# Reading a minibinder interface on RNA polymerase IV subunit 7

The target was subunit 7 of DNA-directed RNA polymerase IV from Arabidopsis thaliana. The binding site spanned a helix, neighbouring strands including the N-terminal one, and nearby loops.

Target sequence: MFIKVKLPWDVTIPAEDMDTGLMLQRAIVIRLLEAFSKEKATKDLGYLITPTILENIGEGKIKEQTGEIQFPVVFNGICFKMFKGEIVHGVVHKVHKTGVFLKSGPYEIIYLSHMKMPGYEFIPGENPFFMNQYMSRIQIGARVRFVVLDTEWREAEKDFMALASIDGDNLGPF

Starting binder, 73 residues with three helices: MSEKKSNLSEAAQIIIKLLKKLFPEHSEEDFNYGDEKNTQLLFDGKISLEEFQKRLLNKMKKLDPNPHYKSFV

Modelled complex:
Amino acid sequence: MFIKVKLPWDVTIPAEDMDTGLMLQRAIVIRLLEAFSKEKATKDLGYLITPTILENIGEGKIKEQTGEIQFPVVFNGICFKMFKGEIVHGVVHKVHKTGVFLKSGPYEIIYLSHMKMPGYEFIPGENPFFMNQYMSRIQIGARVRFVVLDTEWREAEKDFMALASIDGDNLGPF
Amino acid sequence: MSEKKSNLSEAAQIIIKLLKKLFPEHSEEDFNYGDEKNTQLLFDGKISLEEFQKRLLNKMKKLDPNPHYKSFV
């Protein structure tokens, strides 16, 4: 789900970018977005999507060695995190005999085990897929509605893995 | 108002509102087409989060009349 957050952040701006309030605001938001891209995700907030509204720009402090100016900023942003029990949509990008891998927004590693696909049978071949008795297919490119069974934060990679299930009402390809 | 489509659309509208506030000299049409599409592409798994953020960042840099940070390659 999307999470609206309010965060403090120390933003460093080169002295040549100092100008009117609007030019400063542009420079700060650009630096915040660069910082979000570099940080990628946190355990508590999930994936850092974008800053939004600047709440406060504090007094700038000059860094003597570089001449850069550091501003204490409070801003609003949008994050994305999956929670256990959430119903989510994803797209199949890999098919194995044991299950499929899905992507959903920033989550690139979502595993749906064959054991969580009741009524689906693996069909081998050059383009493998899973199929149920109603000829519904789970194959590369398929859109799937699933429930999040669990998530795992990976500290070294700064990302999340998720486990999915379609064992339940109104779950599966659509 | 829709539920799940409105959440994705709400995120895109928040981005458009940010761009409009930061770049008031540009029309709303300069913001609408790219950001809603890129949000959908992200959630369809067609672009990564890194690519989504890169596209947004590049848009802000192109809209900004200050060329100074544009020359830092």

All structures here were predicted, and the binding outcomes were computed from them, not measured. Each variant was built on and compared with the best design so far, the incumbent.

## The binder's tail and first helix

For the F72R variant, predicted binding was on par with that of the start, which remained the incumbent. Neither phenylalanine nor arginine made steady target contact from this tail position, which probably explains the indifference.

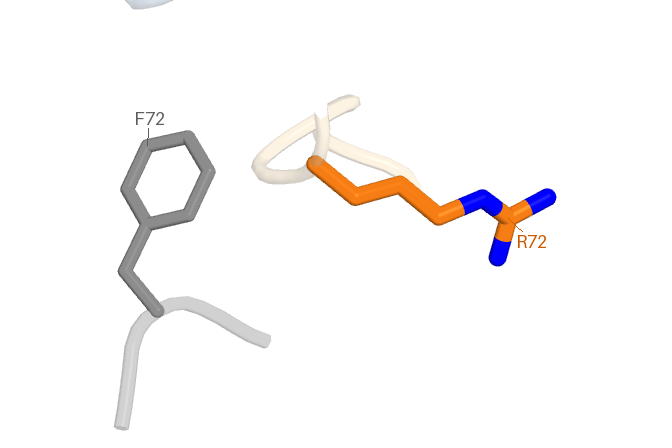
F72R, with the old side chain gray and the new one orange; target residues, blue in close-ups, were too distant to draw. Only one of the repeated predictions is pictured each time, with dashes for its possible hydrogen bonds; the discussion ignores those that don't recur across predictions.

Applied to the incumbent, A11K with H68I strongly disfavored modelled binding, and both were dropped. Binder Ala11, in the first helix, had packed against target Phe2, while binder His68 only grazed target Glu16 and Asp17. The variant could not be placed reliably, so its contacts are unknown. A long, charged lysine may fit poorly where a methyl group met an aromatic ring, but neither mutation was tested alone.

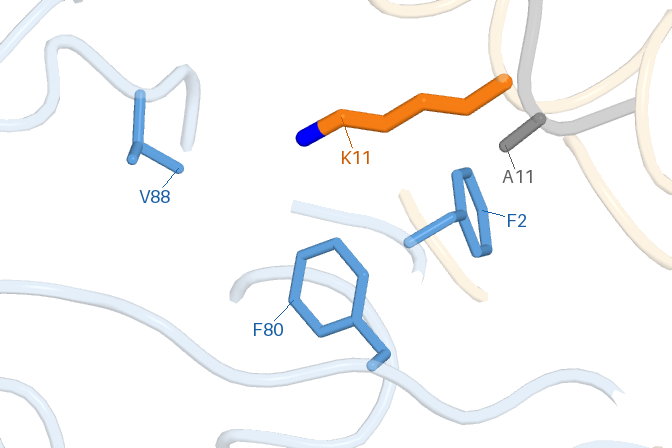
A11K beside target Phe2, Phe80 and Val88, with the old binder laid onto the new pose.

Following F23R and F52Y, the binder was predicted to bind far less tightly, so the incumbent stayed. Binder Phe23, just past the first helix, had rested against target Arg26; its replacement merely brushed target Gln25 and Leu54. Binder position 52 stayed marginal to target Ile49. The pose shifted, and the first helix lost contacts with target Lys4, Val29 and Thr52. Placing a positive charge near target Arg26 is a plausible cause, though F52Y may have contributed.

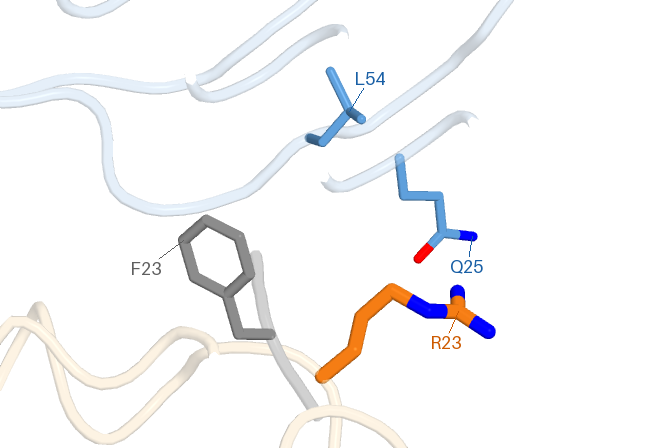
F23R with target Gln25 and Leu54, the old binder overlaid on the new pose.

## Around the target's N-terminal strand

For the F43D variant, expected binding was slightly stronger, and it became the incumbent. In the binder's second helix, Phe43 had contacted target Phe2, Phe80, Gly105 and Pro106. Aspartate kept the Phe2 contact, and both it and binder Leu42 formed backbone hydrogen bonds with target Gly105. A less bulky side chain may have let the two backbones approach.

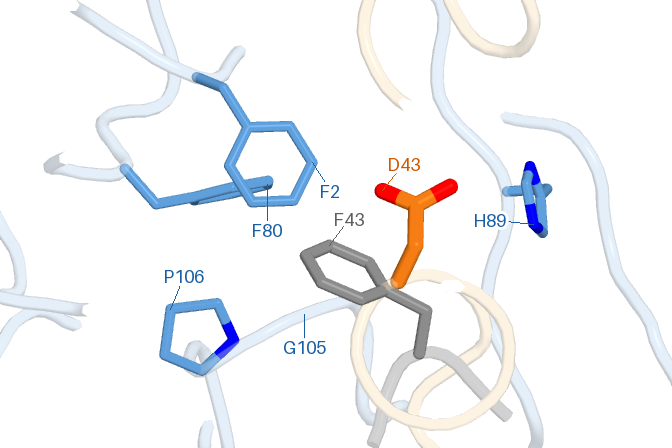
F43D among target Phe2, Phe80, His89, Gly105 and Pro106.

Applied together, S6L and D64E favored predicted binding, and both were carried forward. Binder Ser6, in a loop, had lacked a steady partner. Leucine lay against target Phe2, Lys4 and Ile78 and made a backbone hydrogen bond with that Phe2, while binder Lys4 paired its backbone with target Lys4. Binder Glu64 retained the aspartate's salt bridge to target Arg26 and reached target Met23. Leucine plausibly anchored the strand pairing by covering a nonpolar patch, although the credit cannot be divided between the mutations.

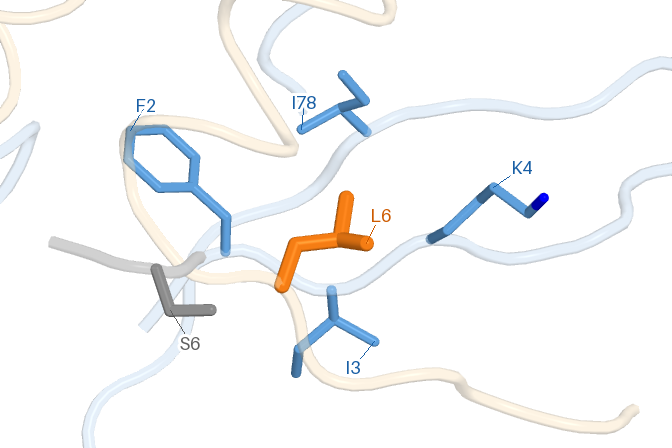
S6L with target Phe2, Ile3, Lys4 and Ile78, the old binder overlaid on the new pose.

Following K5E and F23E, computed binding was much weaker, and neither was kept. Binder position 5, in the short strand, still touched target Met1. Binder Glu23, however, lost the ring's contact with target Arg26, and neighbouring binder Leu22 let go of target Gln25, Arg26 and Val29. Both charges had now fared badly at position 23, suggesting that aromatic packing mattered there, though each came with a second mutation.

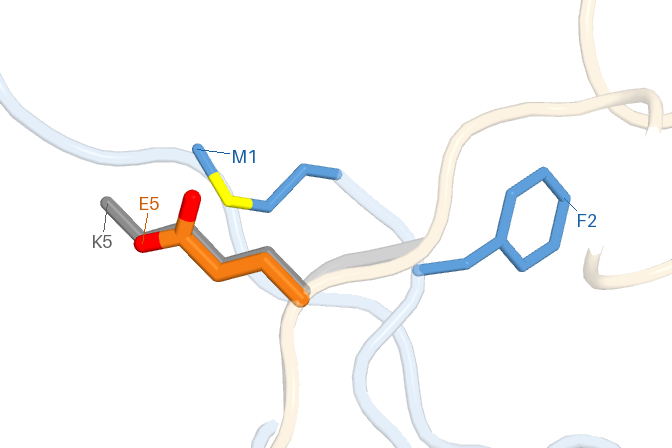
K5E beside target Met1 and Phe2.

## The binder's helices across the central surface

For the variant with I14E and T39V, expected binding matched that of the incumbent, which stayed. Binder Ile14 had packed from the first helix onto target Thr52 and Ile78; glutamate instead formed a salt bridge with target Lys4. In the binder's second helix, Val39 sat against target Phe2, which threonine had only skimmed. The new contacts may have offset the lost packing.

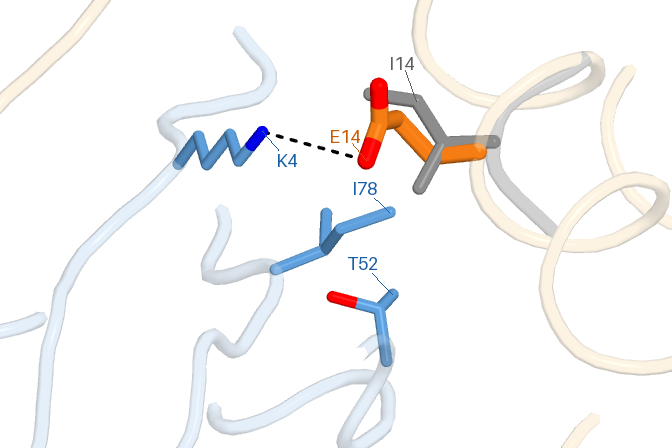
I14E with target Lys4, Thr52 and Ile78.

Applied alone, Q53K heavily disfavored predicted binding and was discarded. From the third helix, binder Gln53 had packed against target Leu33 and Ser37 and hydrogen-bonded to the backbone of target Leu48 and Ile49. Lysine bonded to the backbone of target Phe36 and Leu48 instead, and binder Leu56 and Leu57 lost contacts on the target helix. Glutamine's amide both donates and accepts hydrogen bonds, whereas lysine's charged tip only donates, so it probably could not satisfy the same backbone groups.

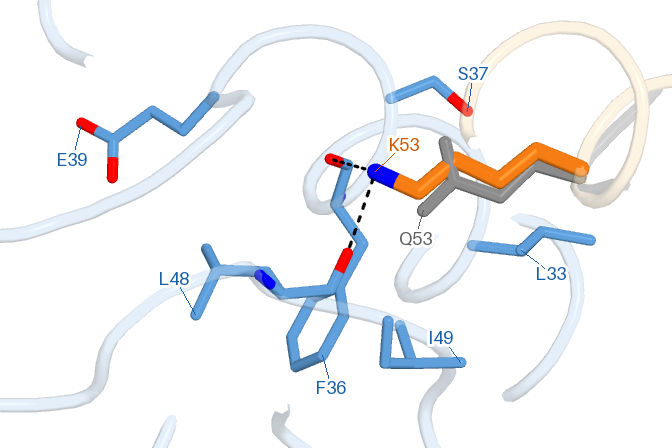
Q53K among target Leu33, Phe36, Ser37, Leu48 and Ile49.

Following D43Q, the binder was predicted to hold about as tightly as the incumbent, so aspartate remained. Glutamine preserved both the packing against target Phe2 and the backbone bond to target Gly105. The earlier small gain at binder position 43 therefore seems not to have required a negative charge.

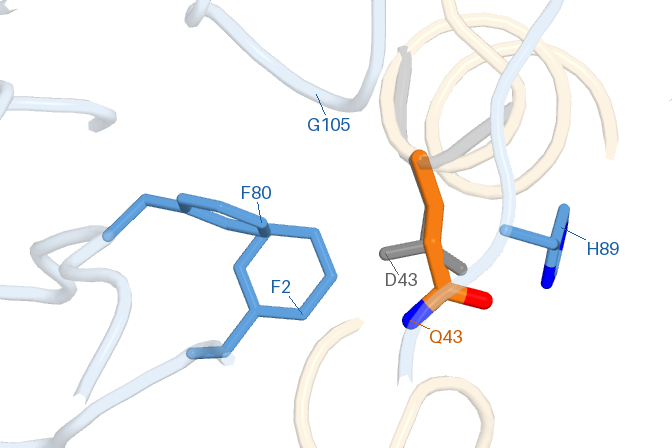
D43Q with target Phe2, Phe80, His89 and Gly105.

For the L18M and T39V variant, modelled binding was level with the incumbent's, and neither mutation was retained. Binder Leu18, in the first helix, had spanned target Val29 and Thr52, whereas methionine kept only Thr52. Binder Val39 again met target Phe2 more closely than threonine had. Both substitutions roughly conserve size, which may explain the tolerance.

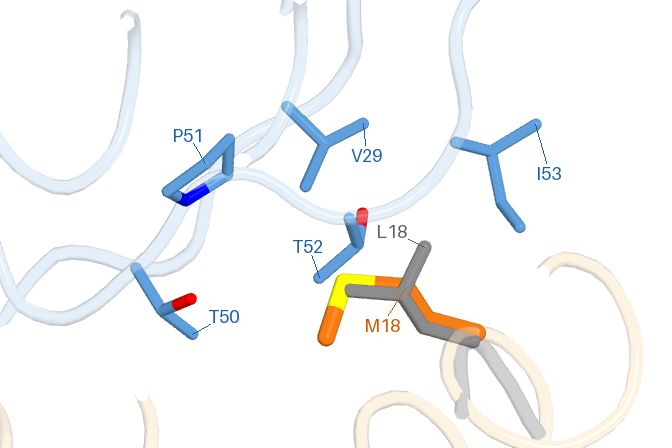
L18M with target Val29, Thr50, Pro51, Thr52 and Ile53.

## The binder's N-terminal segment and first helix

Applied to the incumbent, K5N with K21I was neutral for predicted binding and was not adopted. Binder Asn5 touched target Met1 as lysine had, and binder position 21 stayed at the fringe, near target Leu22 and Ile53. Neither lysine appeared essential. Salt bridges from binder Glu25 and Glu64 to target Arg26 also disappeared without evident net cost.

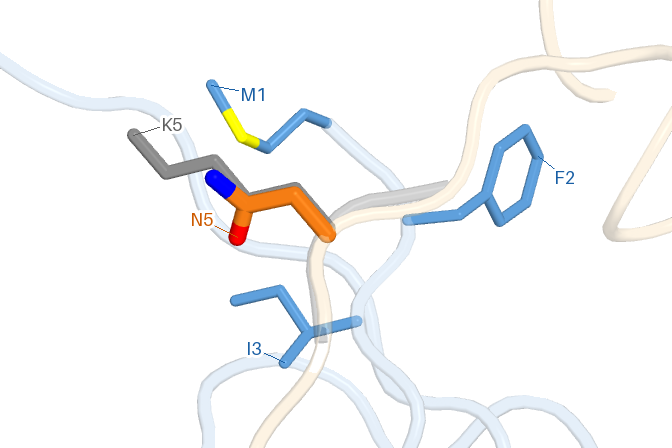
K5N beside target Met1, Phe2 and Ile3.

Following L6G and A11K, the binder was expected to bind far more weakly, leaving the incumbent in place. Binder Gly6 hardly reached target Phe2, losing leucine's packing and backbone bond, and the pairing between binder Lys4 and target Lys4 vanished. Binder Lys11 still contacted target Phe2, as alanine had. Flexible glycine, with no side chain to bury, may have released the strand, but A11K had appeared in another large loss and could share responsibility.

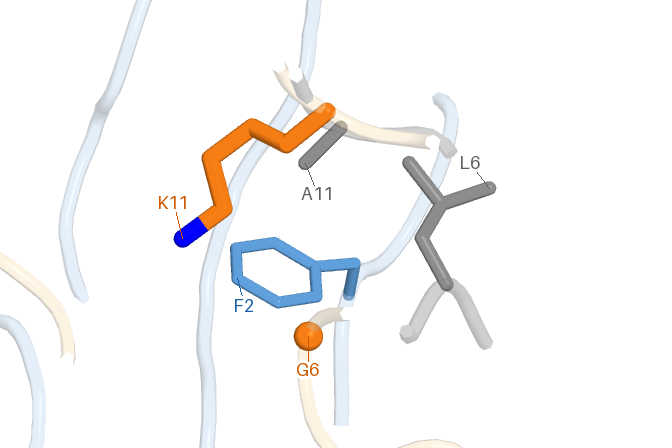
L6G and A11K around target Phe2, the old binder overlaid on the new pose.

For the variant with L8V and D35I, predicted binding was stronger, making it the incumbent. Early in the first helix, binder Val8 packed against target Phe2, which leucine had only grazed, and binder Leu42 also gained contact with that ring. Binder position 35, in the second helix, had no steady target contact before or after. Closer packing around the ring is a reasonable inference, but an indirect effect of D35I cannot be excluded.

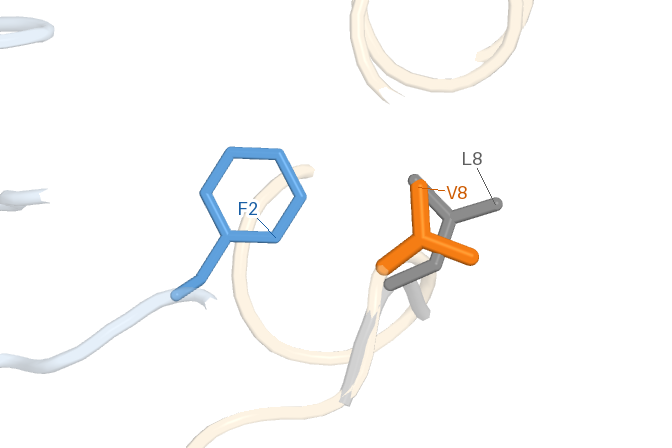
L8V beside target Phe2.

Applied by itself, L18M was neutral for computed binding, so leucine stayed. Binder Leu18 had touched target Val29, Thr52 and Ile53, while methionine again kept only Thr52. The contacts do not clearly explain why this cost so little, though the binder's tail gained some elsewhere.

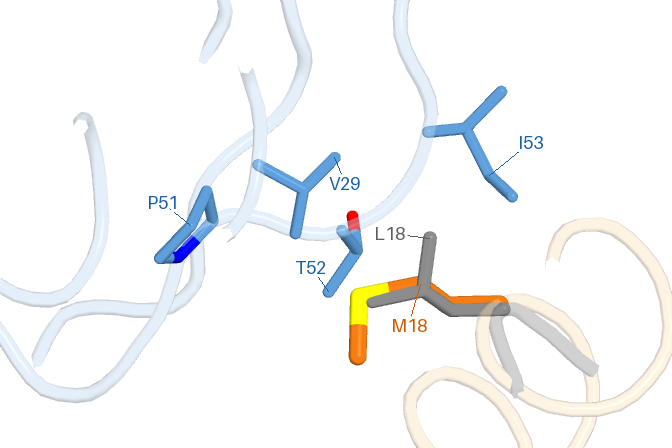
L18M with target Val29, Pro51, Thr52 and Ile53.

## The whole interface

The best design carried S6L, L8V, D35I, F43D and D64E. Its predicted binding was far better than the start's, and its interface was modelled with confidence.

Final sequence: MSEKKLNVSEAAQIIIKLLKKLFPEHSEEDFNYGIEKNTQLLDDGKISLEEFQKRLLNKMKKLEPNPHYKSFV

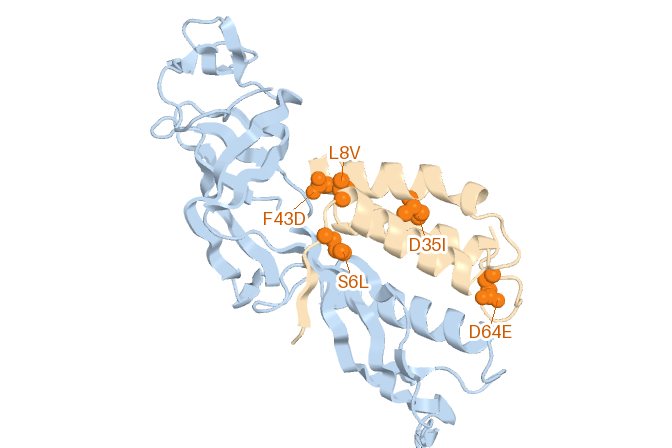
The final complex, with the target pale blue, the binder pale orange and side chains that differ from the start as orange spheres.

The predictions favored a binder that paired its backbone with the target's N-terminal strand and surrounded target Phe2 with nonpolar side chains: binder Leu6, Val8, Ala11 and Leu42. At binder position 43, aspartate and glutamine both allowed a backbone bond to target Gly105, with aspartate slightly ahead of phenylalanine.

Along the target helix and adjacent strand, they favored glutamine's neutral amide at binder position 53 and, on evidence from paired mutations, an aromatic ring at 23. Binder Leu22, Leu49, Leu56, Leu57 and Met60 supplied hydrophobic packing but were never varied, while position 18 accepted leucine or methionine. The predictions argued most directly against lysine at binder position 53 and, less cleanly, against a charge at 23, lysine at 11 and glycine at 6.